# Shaping a minibinder for a TetR family protein

The target is a TetR family regulatory protein from Actinokineospora, possibly a single domain of it: MGYRRATVDEVCTIAGVTKGALYGCFASKRDLALAVLDHEERALMTARAALHGRHRAPLQVLVDLVHVHARQQVTAKLLFQMPGYQTRARSQTRRWTRAVHDLLQEAQYRGELRAAVDLNRAAGAIVTALVGVERMGLALTTEDEPAVGVTRALRTWLTALARPEALLRLRWGPPRDIGRT

The starting binder has 73 residues: MSRRERRRERRERKKRGLRNLIEDADDSIEDWEEELDASDDDDDDDKRAMIEGYIDGFKADKANAKAALASLD

Structure prediction before any mutation:
């Protein structure tokens, strides 16, 4: 019998509980943060693997992945409080940068990006913006949800990088199988 | 670009992507093995089993990517 790996949001949605109630169920806040970290690392792997045999638009995969990340921002804060925070945080940032770079590279191959996009610089800038919004919160909006700030930052960058026809095809909202929160 | 050149480019992109996935799986396995070794609570068998499950998952992902890469050679 194996453990089912699920996001905090998925568990909350399925069980009908708040994140606060879920935190009370874990043996420690560290255990919860480890489970969320595992899920995020696997989501990055899954998103990149999906590019090899699928017809999904790479920029749509990137938007969907950012929504998954944004729902986990509270638990990402817990990661920053763990022993060894700087080392593990740097590893996670590298994983994000590689994933974004690969998604952008495929987007460029499929004609979704403007010409002359420097993929390394663009991937670094997007990840830096995501981390920055995560740490600073939603200072310029009336909404308190981290997903809004993160999505707005991504939309700003993709508007600069992507061809107009690719932008028109994007669904900016969360993927359908995530549900509410 | 010729049809043959487009096929070769797609194949090389796929190989490159699979090699990158293998590298990321190795990085994750290493990080989780460090977490397992750094555990100060040896009587927490549930936590150890949880982390071992994460490692097994990434090993399976690595094996799948290696098999896919080999099929392209």
């Amino acid at each position: 019998m194996g453990y089912r790996r699920a996001t905090v949001d998925e568990v909350c949605t399925i069980a009908g509980v708040t994140k606060g109630a879920l935190y009370g169920c874990f043996a420690s806040k560290r255990d919860l943060a480890l489970a969320v970290l595992d899920h995020e690392e696997r989501a990055l792997m899954t998103a990149r693997a999906a590019l090899h045999g699928r017809h999904r638009a790479p920029l749509q995969v990137l938007v969907d992945l950012v929504h998954v990340h944004a729902r986990q921002q509270v638990t990402a804060k817990l990661l920053f409080q763990m022993p060894g925070y700087q080392t593990r945080a740097r590893s996670q940032t590298r994983r994000w940068t590689r994933a974004v770079h690969d998604l952008l590279q495929e987007a460029q191959y499929r004609g979704e990006l403007r010409a002359a996009v420097d993929l390394n610089r663009a991937a670094g800038a997007i990840v830096t913006a995501l981390v920055g919004v995560e740490r600073m919160g939603l200072a310029l909006t009336t909404e308190d949800e981290p997903a809004v700030g993160v999505t707005r930052a991504l939309r700003t960058w993709l508007t600069a990088l992507a061809r107009p026809e690719a932008l028109l095809r994007l669904r900016w909202g969360p993927p359908r199988d995530i549900g509410r929160t | 670009m010729s049809r043959r050149e487009r096929r070769r480019e797609r194949r090389e992109r796929k190989k490159r992507g699979l090699r990158n996935l293998i590298e990321d799986a190795d990085d994750s396995i290493e990080d989780w093995e460090e977490e397992l070794d750094a555990s100060d609570d040896d009587d927490d068998d549930d936590k150890r089993a949880m982390i071992e499950g994460y490692i097994d998952g990434f090993k399976a992902d690595k094996a799948n990517a290696k098999a896919a890469l080999a099929s392209l050679d």

Two binder helices lie across a largely helical site. There the target mixes positive side chains (Arg30, Arg42, Arg48, Arg88, Arg95, Arg98), negative ones (Asp31, Asp38, Glu41, Glu106) and nonpolar ones (Leu34, Leu37, Met45, Ala49). Every structure and binding change below is computed, not measured.

Each step makes two swaps in the binder and is compared with the best design so far.

## Step 1

What do D27Y and W32Q do to the starting design? Predicted affinity decreases sharply, so both are dropped. Binder Asp27 formed a salt bridge with target Arg98, while Trp32, also on the first helix, covered target Leu34, Leu37, Asp38 and Arg88. Tyrosine lacks the charge and glutamine lacks the broad ring. Either loss could matter, and the variant cannot be placed reliably.

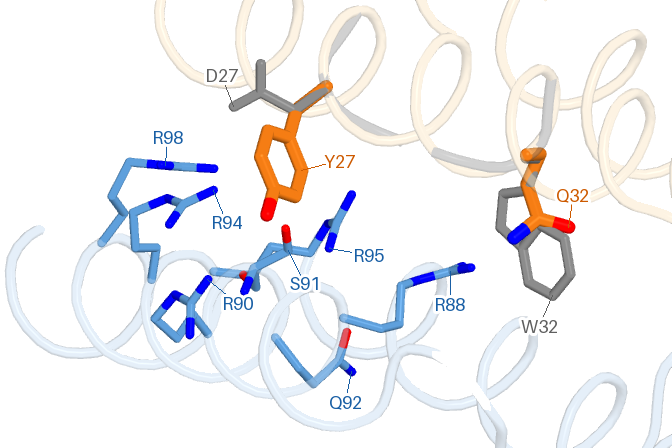
W32Q and D27Y overlaid on the earlier pose near target Arg88, Arg95 and Arg98, with old side chains gray, new ones orange and target residues blue. These views use one predicted model apiece and draw its polar contacts as dashes; the discussion ignores those that don't recur across predictions.

## Step 2

How do E9D and K47Q fare? Predicted affinity increases, and both are kept. On the second helix, binder Lys47 paired with target Asp31 but sat near the positive target Arg30. Neutral Gln47 hydrogen-bonds to both, plausibly avoiding repulsion. On the first helix, Asp9 hydrogen-bonds to target Tyr109, which Glu9 only grazed. Either swap could be responsible.

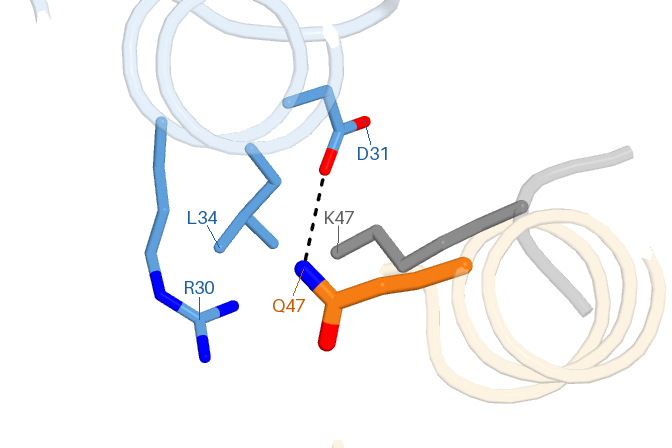
K47Q beside target Arg30, Asp31 and Leu34.

## Step 3

What follows from W32Y and Y54V? Predicted affinity decreases steeply, and neither stays. No dependable bound arrangement emerges. Tyrosine offers less surface than binder Trp32 for the patch around target Leu34 and Leu37. Valine is much shorter than Tyr54, which rested on target Asp38 from the second helix. Lost packing at either position is a plausible cause.

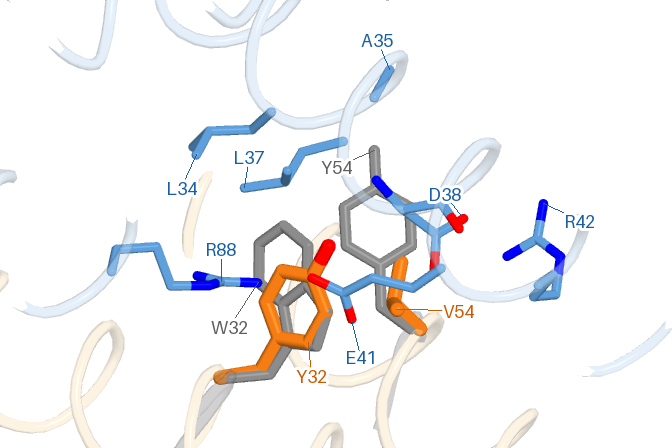
W32Y and Y54V overlaid on the earlier pose near target Leu34, Leu37, Asp38 and Arg88.

## Step 4

What if Y54Q is combined with F58Y? There is a large decrease in predicted affinity, and the pair is discarded. Binder position 54 loses its ring against target Asp38, while the ring at 58, which lay on target Arg42 and Met45, gains a hydroxyl. The variant's placement is too uncertain to show which change disrupts the fit.

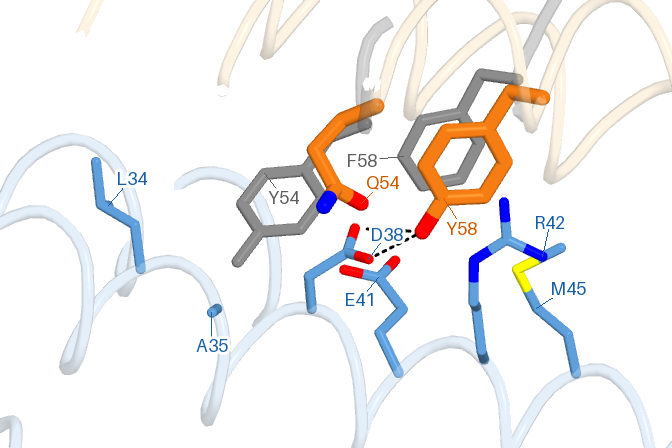
F58Y and Y54Q near target Leu34, Asp38, Arg42 and Met45.

## Step 5

Where do E23D and F58N lead? Predicted affinity increases, giving a new best design so far. Binder Asn58 still rests on target Arg42 but gives up Met45, so a ring is evidently dispensable here. Glu23 only brushed target Arg98, and Asp23 has no lasting partner.

These local changes do not explain the gain. Shifts elsewhere may contribute: binder Asp9 now pairs with target Arg110, and binder Arg13 leaves target Glu106 and Tyr109 for the backbone of His52.

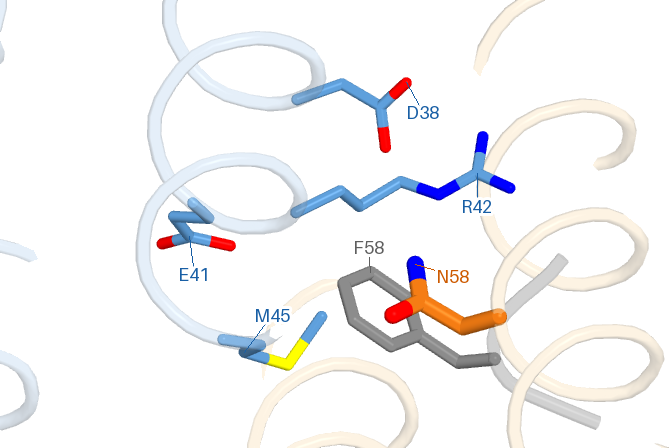
F58N beside target Asp38, Arg42 and Met45.

## Step 6

What is the effect of N20Y with Q47R? Predicted affinity decreases greatly, and the pair is set aside. Binder Asn20, on the first helix, touched target Arg48 and hydrogen-bonded to His52, and tyrosine is far bulkier. Arg47 restores a positive charge where Gln47 bonded to target Arg30 and Asp31. Crowding or repulsion is conceivable, but no trustworthy complex is available to tell.

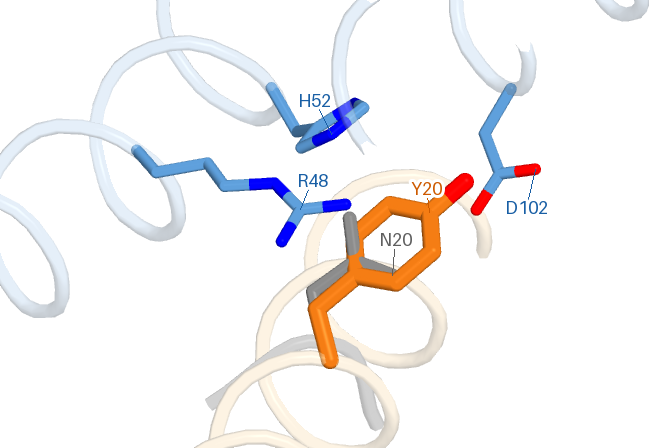
N20Y overlaid on the earlier pose near target Arg48, His52 and Asp102.

## Step 7

And N20Y with Y54F? Predicted affinity increases, and both swaps carry forward. Binder Tyr20 spreads over target Arg48, His52 and Asp102 and hydrogen-bonds to Glu106, using both its ring and its hydroxyl. Phe54 keeps the contacts Tyr54 had with target Leu34, Ala35 and Asp38, so that hydroxyl seems unnecessary.

The credit cannot be divided, but since Tyr20 fits here, Q47R becomes the likelier cause of the loss in step 6.

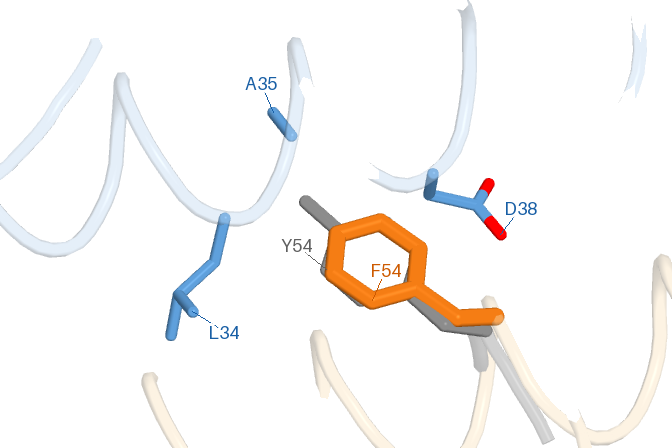
Y54F against target Leu34, Ala35 and Asp38.

## Step 8

How does the binder respond to G17A and A25H? Predicted affinity decreases, so neither is retained. Both swaps enlarge first-helix residues that hardly reached the target. Ala17 now presses on target Ala49 and His52, and His25 on Met45. However, binder Leu21 loses target Ala49, and hydrogen bonds from binder Arg13 to target His55 and binder Ser28 to target Arg95 disappear. The added bulk may nudge the helix away from better contacts.

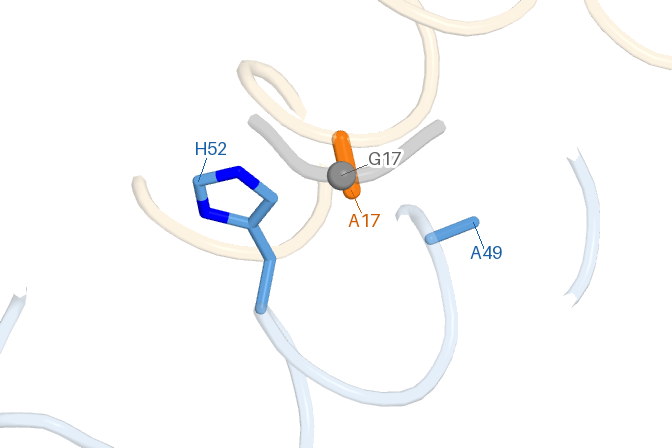
G17A facing target Ala49 and His52.

## Step 9

What comes of K14E and E35D? Predicted affinity is essentially unchanged, and the best design so far stands. Binder position 14 only skims target Gly53 with either charge. Shortening the acid at binder position 35 trades a salt bridge with target Arg30 for one with Arg88, perhaps an even exchange. Binder Arg16 also loses its pairing with target Glu106.

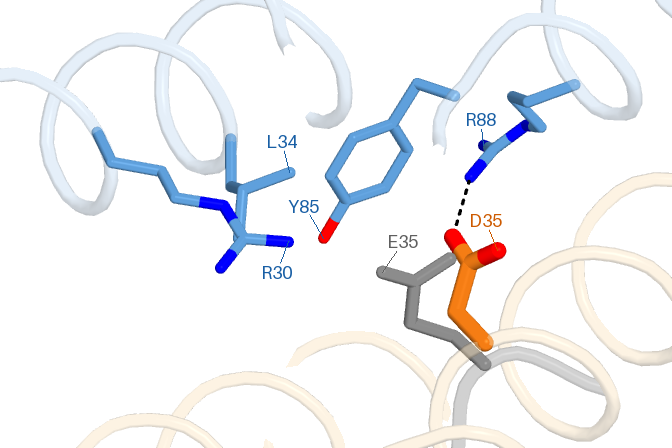
E35D among target Arg30, Leu34, Tyr85 and Arg88.

## Step 10

What happens with D27N and F54N? Predicted affinity decreases sharply, and both are rejected. Asn27 lacks the charge that paired binder Asp27 with target Arg98. Small, polar Asn54 seems a poor substitute for a ring lying on target Leu34, Ala35 and Asp38. These remain inferences, since the model finds no convincing fit.

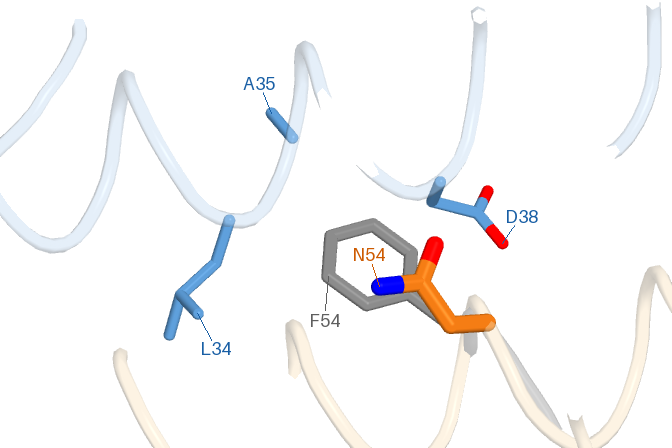
F54N overlaid on the earlier pose near target Leu34, Ala35 and Asp38.

## Step 11

How about D31E and F54M? A steep decrease in predicted affinity rules the pair out. The binder's own Asp31, on its first helix, formed salt bridges with target Arg88 and Arg95 and a hydrogen bond with Ser91. Now the binder shifts position: Glu31 meets target Arg90, and Met54 lands on target Thr97 and Gly124. Although charge and nonpolar character are preserved, the original fit may also depend on side-chain length and shape.

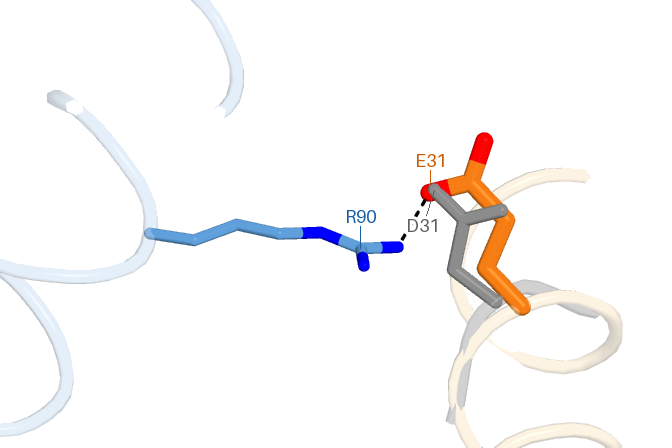
D31E near target Arg90, with the old binder overlaid on the new pose.

## Step 12

What changes with R13Q and Y20H? Predicted affinity decreases, and the earlier residues stay. Binder Arg13 hydrogen-bonded to the backbone of target His52, Gly53 and His55, where a helix gives way to a loop. The shorter Gln13 bonds to target Glu106 instead. Binder His20 keeps the packing of Tyr20 but moves its hydrogen bond from target Glu106 to Arg48. Reduced reach at either position may account for the drop.

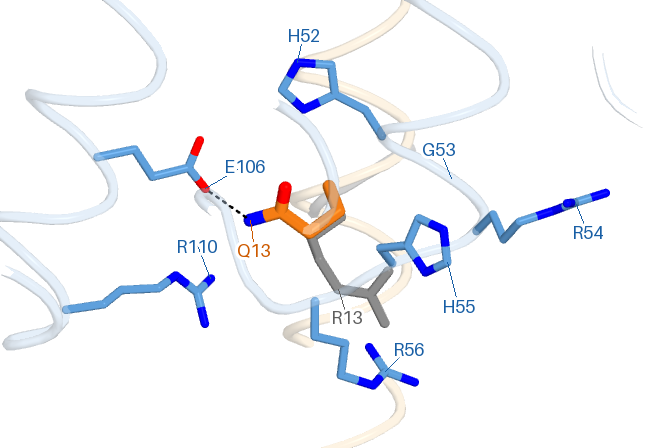
R13Q near target His52, Gly53, His55, Arg56 and Glu106.

## Step 13

What do D27R and Q47H bring? Predicted affinity holds about level, and the swaps are not adopted. Binder Arg27 still leans on target Arg95 but loses the salt bridge to Arg98. Binder His47 touches and hydrogen-bonds to both target Arg30 and Asp31, which may compensate.

The charge at 27 therefore looks dispensable, pointing toward W32Q and F54N as the likelier problems in steps 1 and 10.

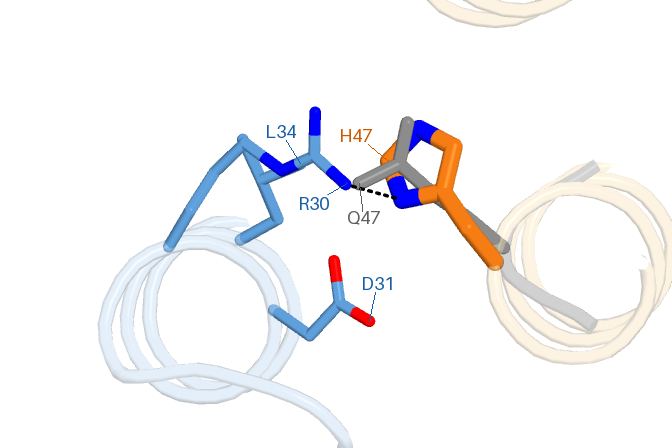
Q47H beside target Arg30, Asp31 and Leu34.

## Step 14

What results from D24I and S28W? Predicted affinity decreases by a wide margin, and neither is kept. Isoleucine cannot replace the salt bridge from binder Asp24 to target Arg48. Tryptophan may crowd the space where little Ser28, one helical turn along, hydrogen-bonded to target Glu41 and Arg95. The variant has no reliable placement to confirm either idea.

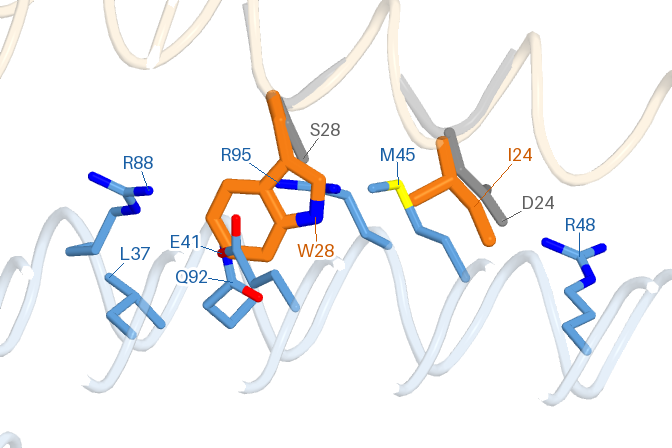
S28W and D24I overlaid on the earlier pose near target Glu41, Met45, Arg48 and Arg95.

## Step 15

How do R16H and F54K turn out? Predicted affinity decreases heavily, leaving the best design so far in place. Binder Arg16 paired with target Glu106, though near the positive Arg110. Lys54 might seem suited to target Asp38, but it replaces a ring that also covered Leu34 and Ala35. With no credible complex the cause is uncertain, although step 9 lost the Arg16 pairing harmlessly, casting more suspicion on F54K.

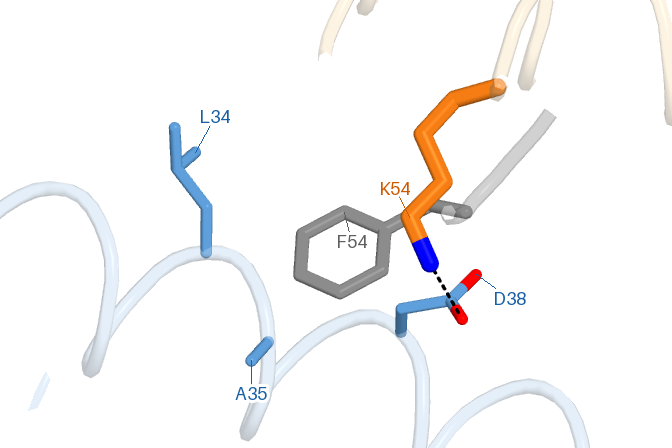
F54K overlaid on the earlier pose near target Leu34, Ala35 and Asp38.

## The resulting design

The overall best comes from step 7 and carries E9D, N20Y, E23D, K47Q, Y54F and F58N. Its interface is confidently modelled, and its predicted affinity is far above that of the start.

Its sequence is: MSRRERRRDRRERKKRGLRYLIDDADDSIEDWEEELDASDDDDDDDQRAMIEGFIDGNKADKANAKAALASLD

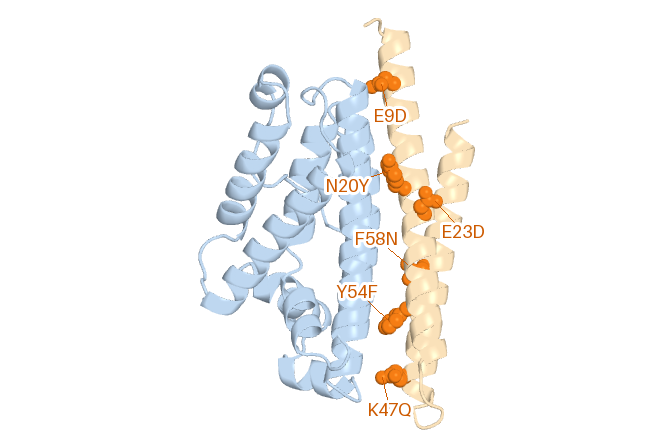
The whole final complex, with the target pale blue, the binder pale orange and side chains that differ from the start as orange spheres.

## What this target wants

Because all swaps came in pairs, preferences at single positions are inferred. The predictions favor aromatic cover around target Leu34, from tryptophan at binder position 32 and phenylalanine or tyrosine at 54. Every variant that replaced Trp32 or removed the ring at 54 fared far worse.

Along the binder's first helix, they favor short acids at 24 and 31, facing target Arg48, Arg88 and Arg95, with a small hydrogen-bonding serine at 28. Arg13 reaches the target backbone around His52, Tyr20 spans target Arg48 to Glu106, and Leu21 rests on target Met45 and Ala49. On the second helix, neutral polar glutamine or histidine at 47 suits target Arg30 and Asp31, and asparagine suffices at 58, beside target Arg42.

Binder positions 14, 27 and 35 appear more forgiving. The predictions argue against a positive charge at 47, added bulk at 17, 25 or 28, and a longer acid at 31.